A minibinder against a bacterial toxin 50 domain-containing protein

Our starting design was an 80-residue helical minibinder that rested its third and fourth helices against a bacterial toxin 50 domain-containing protein. Nothing here was made or tested in a laboratory; structures and binding outcomes alike are predictions.

The target, possibly one domain of the full protein: MIGARISNKQLRHIKDRQEWIQRGQGSYMESMDDAQKVLDAMHSGDANILGRTKQGHLVVEYDGVTGFNNNPVAGFTDQSTNVFMIKGTAKPSVVPTSPTWKQQ

The starting design: DNEDEVIRQVLRLVKQKKFDEAEDKVIEYLKRRKGKNATISDLDDFLDKLEDKAAELSIDVEKFQRSYLSMIRRVRRLQQ

Structure prediction before any mutation:
């Protein structure tokens, strides 16, 4: 069961935090509050469930929050997205991903 | 190495507030498993599992999370 509160590990994915900078400035959200809104929407049924990654992470779409996908190998920098991966279970974090994400 | 056993060892150290030793254990595990091929993604994956297990055992890891930046730098030194 995915926990109700965003874990402090979310700082790895918050713009301008040292955790985000030092890990290589990957995909990010602008605030912890934005991550919490996505998680709340997932629990309330307001987010659209798109599927799961190969690792089992839930993927949701929620148009109430814009996140930013960074995937330089695929050529994306600061790509706006409403699609998010929920990583973890008891200690969840929200990681933006491709706006065209497809179940593999 | 049995990853579950390493996670438990790290959490015992965290529970004892031996955060430097806990950090050493994480880095030693990644070095044994990956050597110079260790990545920040490997660190993140391990810490994700650690935090979920900590929640199962009701162990507070908030103060240990402050070691994340140090662990990133140490993983990068393994790569050199």
């Amino acid at each position: 069961m995915i926990g109700a509160r965003i874990s402090n590990k979310q700082l790895r994915h918050i713009k301008d935090r040292q955790e985000w900078i030092q890990r290589g400035q990957g995909s990010y959200m602008e605030s912890m509050d934005d991550a919490q809104k996505v998680l709340d929407a997932m629990h309330s049924g307001d987010a659209n469930i798109l599927g799961r990654t190969k690792q089992g992470h839930l993927v949701v779409e929620y148009d109430g929050v814009t996140g930013f996908n960074n995937n330089p190998v695929a050529g994306f920098t600061d790509q706006s997205t409403n699609v998010f991966m929920i990583k973890g279970t008891a200690k969840p974090s929200v990681v933006p991903t491709s706006p065209t994400w497809k179940q593999q | 190495d049995n990853e579950d056993e390493v996670i438990r060892q790290v959490l015992r150290l965290v529970k004892q507030k031996k955060f430097d030793e806990a950090e050493d254990k994480v880095i030693e595990y990644l070095k044994r498993r990956k050597g110079k091929n260790a990545t920040i993604s490997d660190l993140d994956d391990f810490l994700d599992k650690l935090e979920d297990k900590a929640a199962e055992l009701s162990i507070d890891v908030e103060k240990f999370q402050r070691s994340y930046l140090s662990m990133i730098r140490r993983v990068r030194r393994l790569q050199q």

On the binder's third helix, D44, D48 and E51 formed salt bridges with a basic patch of the target made of K9, R12 and R23, while D52 hydrogen-bonded to the target loop running from G88 to K91. On the fourth helix, Y68, L69 and I72 lay along the target helix bearing Q18, E19, Q22 and R23. Each mutant was built on the best design so far, and edits always refer to the binder.

1. Against the target, the I40D, D44Q, E51R mutant was predicted to perform far worse than the starting design. It could not be placed reliably. I40 had rested against target R23, D44 had paired with target R12 and R23, and E51 with R12. Neutralizing one acid and reversing another plausibly spoiled the charge match, though no edit was isolated.

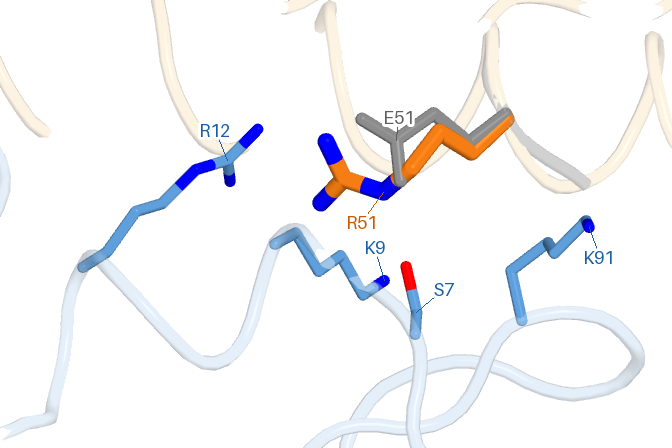
E51R laid onto the earlier pose near target S7, K9, R12 and K91, with the old side chain gray, the new one orange and target residues blue. In every panel, a dashed line is a polar contact in that particular model; the discussion ignores those that don't recur across predictions.

2. The combination of D45N, L47E and Y68K was computed to be unfavorable, and its pose was uncertain. D45 and L47 had only grazed the target, but Y68 had lain against target R12 and E19. Swapping that ring for a positive charge near an arginine may have contributed.

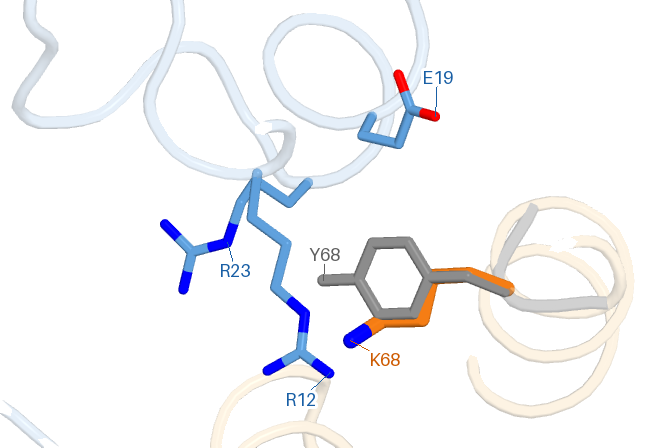
Y68K laid onto the earlier pose, with target R12, E19 and R23.

3. With L47R, E51W and I72H, predicted affinity slipped, again without a dependable pose. The edits put an arginine near target R12, removed the acid that had paired with it, and replaced a hydrophobic contact with target Q22 and R23. Any of these could have mattered.

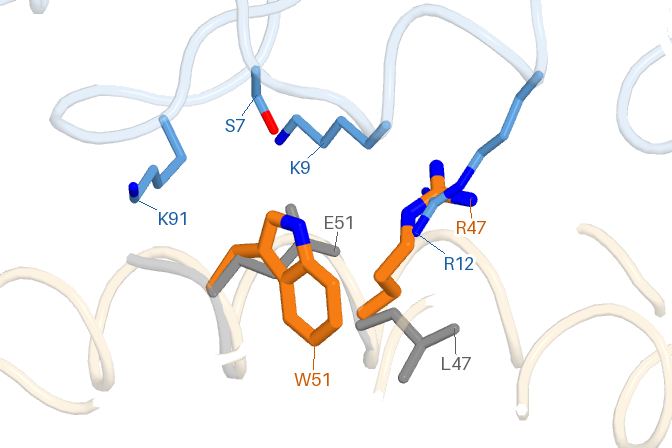
E51W and L47R laid onto the earlier pose, with target S7, K9, R12 and K91.

4. The Q65F, L69I, I72V mutant was modelled as on par with the starting design, which we kept. F65 brushed target R12, I69 gave up target E19, and the shorter V72 only skimmed target Q22. Meanwhile, binder E51 switched its salt bridge from R12 to K9, and binder E62 hydrogen-bonded to target N8. Gains and losses may have cancelled.

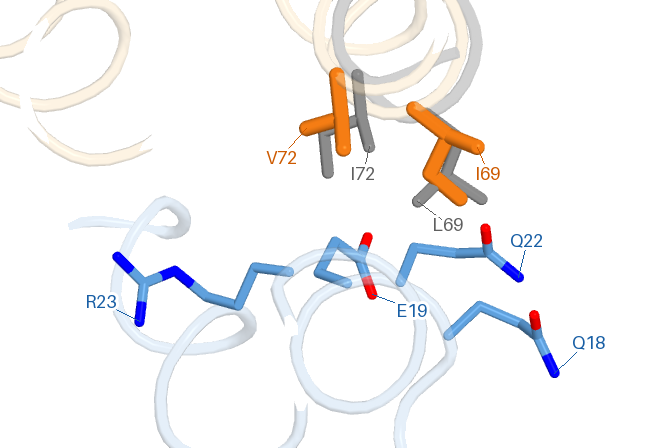
L69I and I72V, with target Q18, E19, Q22 and R23.

5. Together, D1M, S41N and R73K were predicted to be strongly favorable, and this became the best design so far. None of the old residues had held onto the target, and neither did M1 or K73. But N41, on the third helix, hydrogen-bonded to target R23, and binder D44 settled against target R12. The longer reach of asparagine is a tempting explanation, although the edits were never separated.

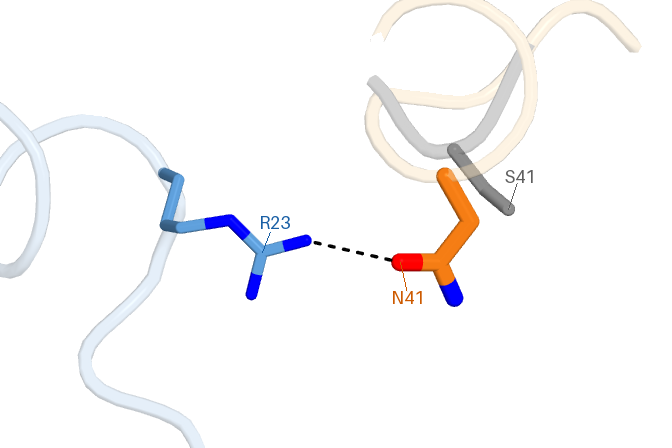
S41N, with target R23.

6. When D44H, D52G and I72V were made, expected affinity fell sharply, and no trustworthy pose emerged. Histidine could not reproduce the charge pairing of D44 with target R12 and R23, and glycine had no side chain to bond with the target's T89 to K91 backbone. Since I72V had been tolerated in another combination, the lost acids seem the likelier cause.

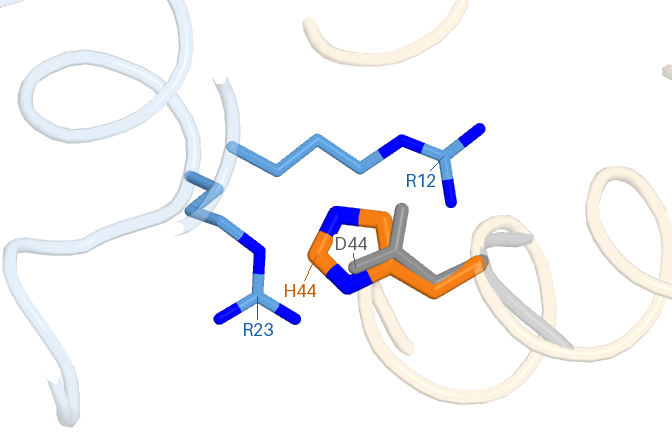
D44H laid onto the earlier pose, with target R12 and R23.

7. The Q65E mutant was predicted to perform far worse than the best design so far. Q65 had merely brushed target N8, and the glutamate made no lasting contact. Binder E51 gained a salt bridge to target K9, while D52 lost its bond to the target's K91 backbone. These shifts hardly explain so large a drop.

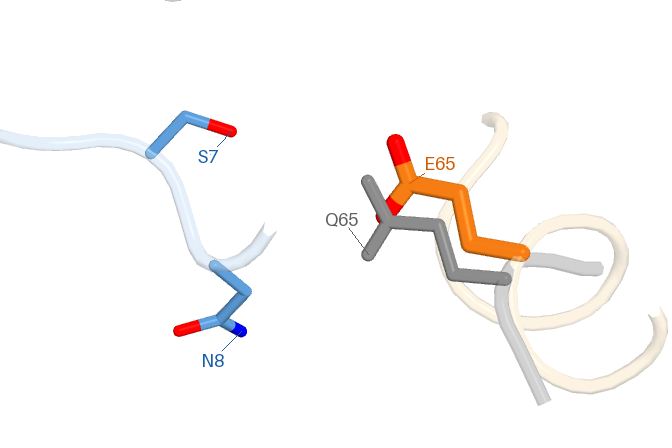
Q65E, with target S7 and N8.

8. L69I on its own was computed to be favorable, and it was carried forward in the new best design so far. Leucine had touched target Q18, E19 and Q22, whereas isoleucine touched only the glutamines. Its branched shape may have fitted them better, but the contacts alone do not account for the gain.

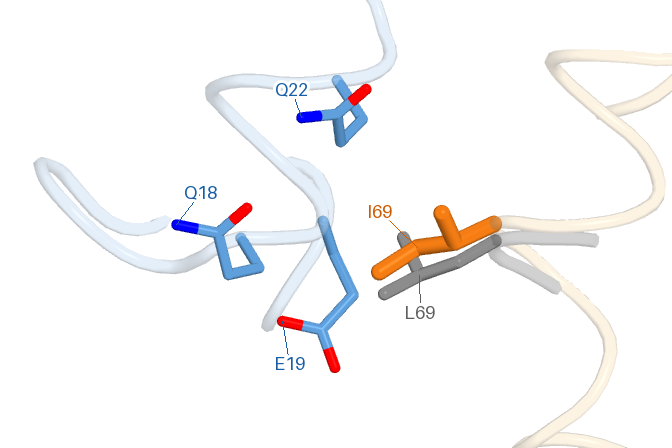
L69I, with target Q18, E19 and Q22.

9. When Q65E was made on this new background, predicted affinity again fell steeply. Only faint contacts with target S7 and N8 disappeared. Glutamine and glutamate are nearly the same size, so the added negative charge, or the loss of the amide, was presumably responsible.

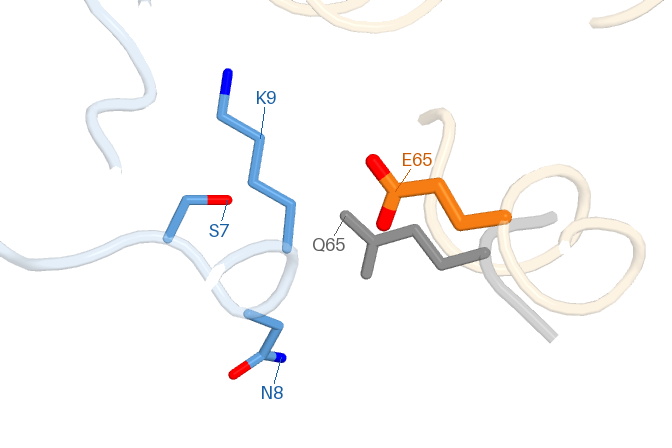
Q65E, with target S7, N8 and K9.

10. The R76K mutant was modelled as performing worse than the best design so far. Both side chains, on the fourth helix, hydrogen-bonded to the backbone of target Q22. The contacts leave the difference unexplained, though arginine's longer, broader tip may make that bond more easily.

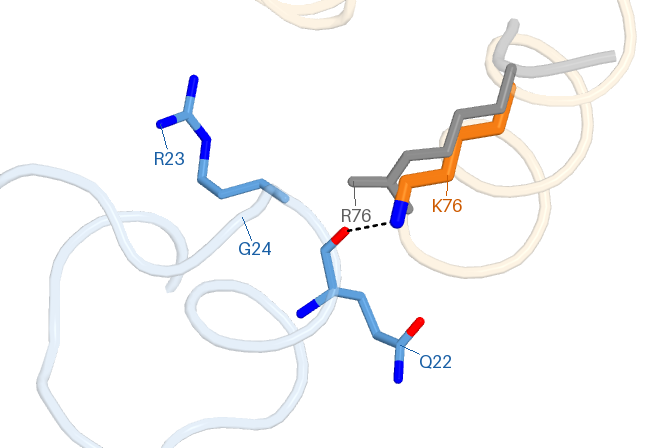
R76K, with target Q22, R23 and G24.

11. R12E was predicted to have essentially no effect and was not kept. This was the binder's own R12, on its first helix. Neither residue engaged the target, which probably explains why a charge reversal was tolerated.

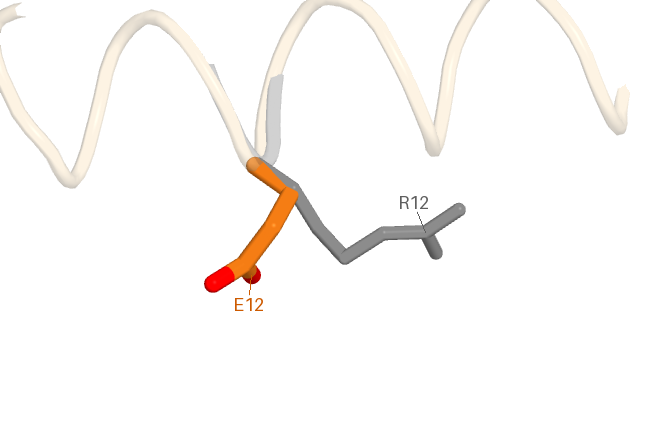
R12E on the binder, with no target residue close enough to draw.

12. With Y29F, Q65E and R76K, computed affinity dropped a long way. Position 29 lay off the interface, E65 again lost touch with the target, and K76 kept the bond to target Q22. Binder I69 picked up target E19, while D52 left target G88. The result matched the earlier penalties for Q65E and R76K, and told us little about Y29F.

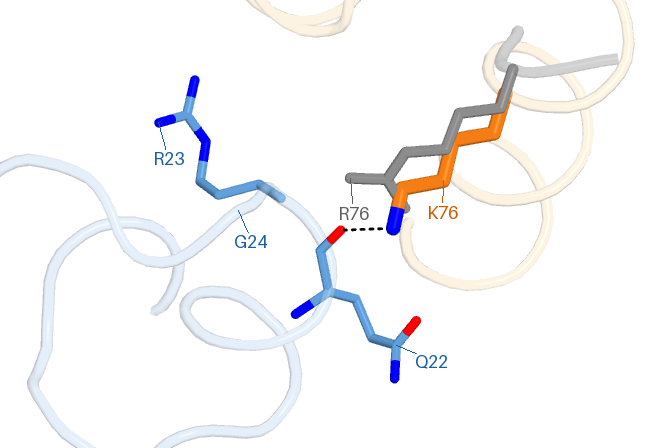
R76K, with target Q22, R23 and G24.

13. The D52E mutant was predicted to perform on par with the best design so far and was not adopted. Glutamate kept the hydrogen bonds to target T89 and the backbone from T89 to K91, and also leaned on A90. The loop apparently accepted a carboxylate at either length.

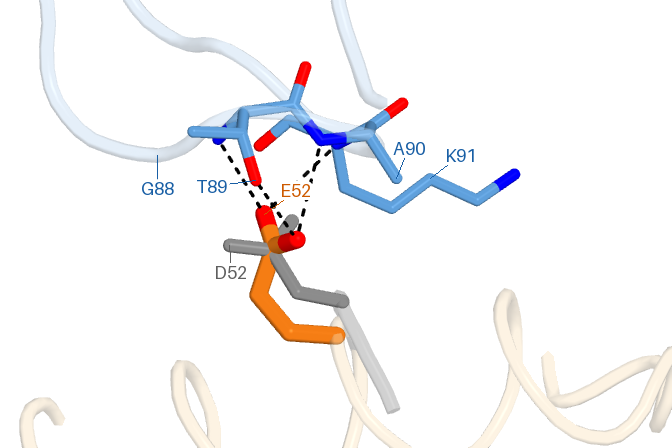
D52E, with target G88, T89, A90 and K91.

14. The set of D45Y, Y68W and R76L was computed to be strongly unfavorable, leaving the pose in doubt. D45 had only skimmed target K87, but Y68 by now hydrogen-bonded to target R23, as R76 did to the Q22 backbone. Tryptophan lacks the hydroxyl and leucine's side chain cannot hydrogen-bond, so both links may have been lost.

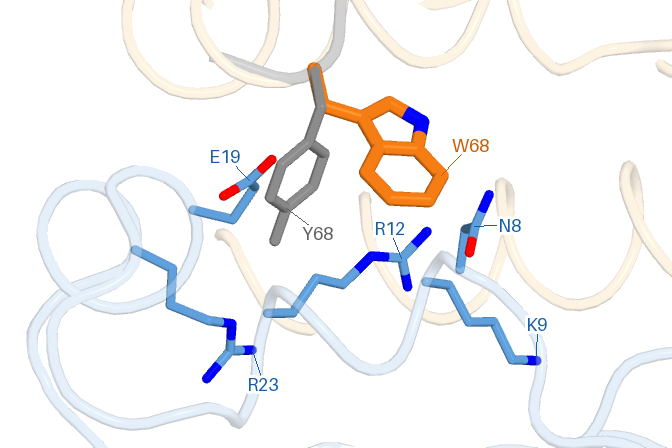
Y68W laid onto the earlier pose, with target N8, K9, R12, E19 and R23.

15. With E51F, D52E and K73E, predicted affinity was about preserved, and the best design so far stood. F51 gave up target S7 and K9 but still lay against K91. E52 held the target loop, and E73 lost a glancing contact with target Q22. So an acid at 51 appeared dispensable, at least in this company.

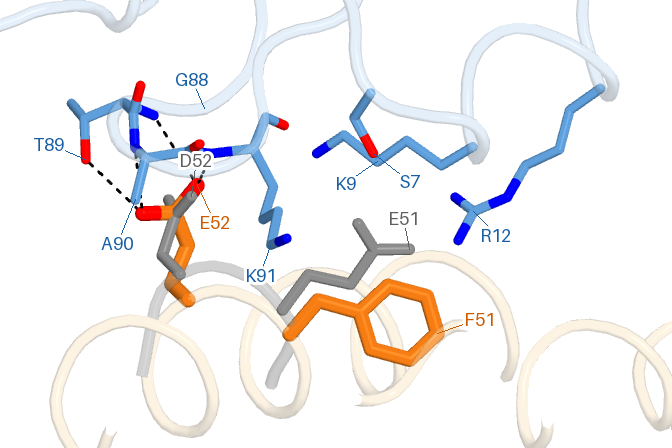
D52E and E51F, with target S7, K9, R12 and the G88 to K91 loop.

16. The V61T mutant was predicted to do worse than the best design so far. Neither residue at this binder loop position engaged the target, yet binder E51 lost its hydrogen bond to target S7. A more polar side chain may have disturbed the binder's own packing.

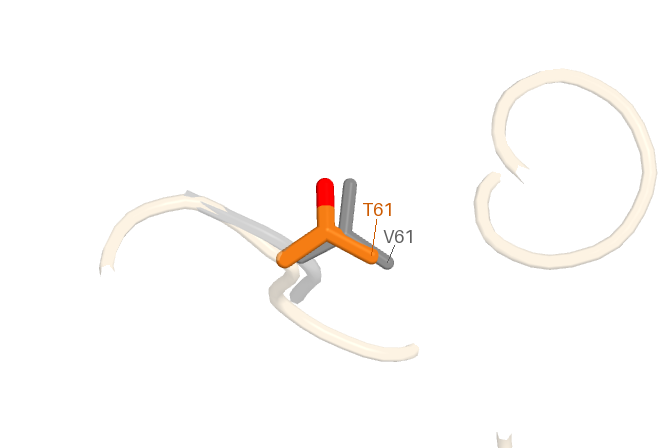
V61T, with no target residue close enough to draw.

17. D44L, D48N and K73I together were modelled as strongly unfavorable, with no convincing placement on the target. K73 had been marginal, but the aspartates had supplied the salt bridges to target K9, R12 and R23. Leaving that basic patch without its partners was the likely problem.

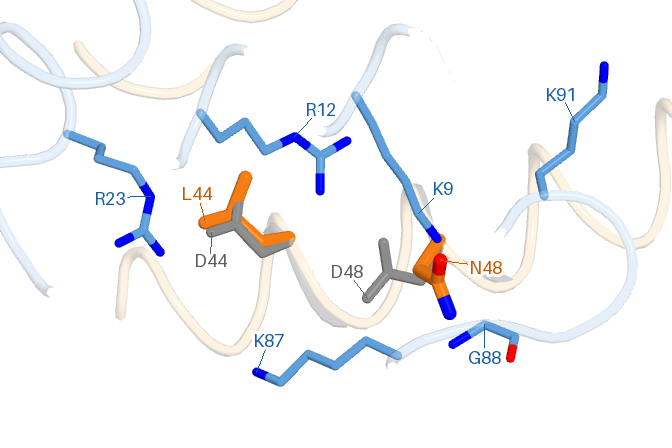
D44L and D48N laid onto the earlier pose, with target K9, R12, R23 and K87.

18. When A55N was made, expected affinity fell markedly. Alanine had sat against target K91, whereas asparagine met A90. Binder D48 and E51 gained salt bridges to target K87 and K9, respectively, but D52 lost target G88 and its bond to the K91 backbone. The larger side chain probably crowded the loop.

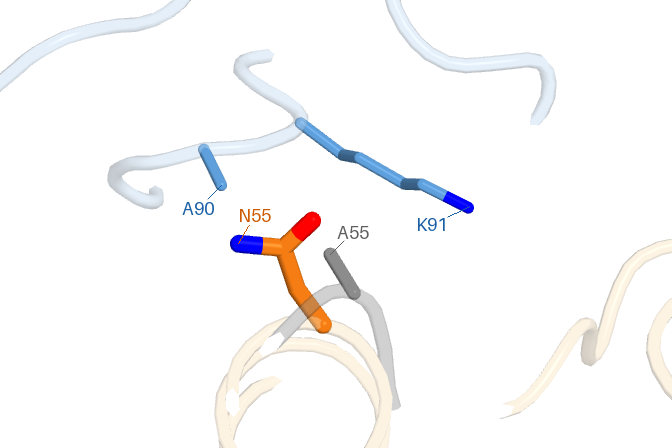
A55N, with target A90 and K91.

The best design overall came from mutant 8 and carried D1M, S41N, L69I and R73K. It was predicted to bind far better than the start, with a confidently modelled interface.

Its sequence: MNEDEVIRQVLRLVKQKKFDEAEDKVIEYLKRRKGKNATINDLDDFLDKLEDKAAELSIDVEKFQRSYISMIKRVRRLQQ

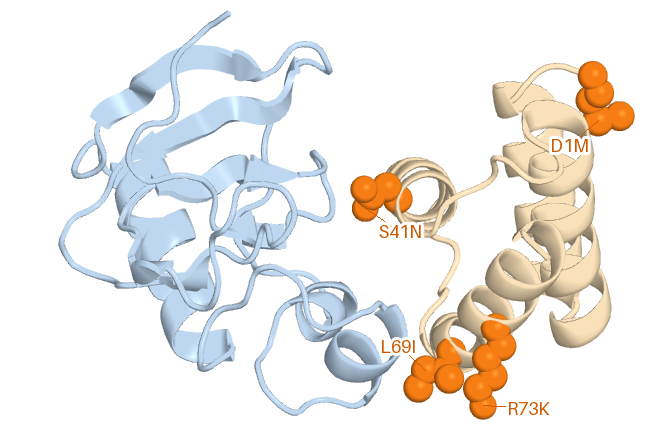
The final complex, with the target pale blue, the binder pale orange and side chains that differ from the start as orange spheres.

So what does this target want? On the binder's third helix, the predictions favor acids at 44 and 48 facing target K9, R12 and R23, and either aspartate or glutamate at 52 to hold the target's T89 to K91 backbone. Beside that loop, they favor a small alanine at 55. Around target R23, the best design placed hydrophobic I40 and hydrogen-bonding N41, though neither was tested alone. Position 51 looked more flexible.

On the fourth helix, the predictions favor isoleucine over leucine at 69, against target Q18 and Q22, and arginine over lysine at 76, reaching the Q22 backbone. Y68 and hydrophobic I72 completed that face, although the evidence for them came from combined edits. The models argue against stripping the acids that face the basic patch, and against asparagine at 55, threonine at 61 and glutamate at 65. Those last two positions show that a residue can matter to predicted binding while making little or no contact with the target.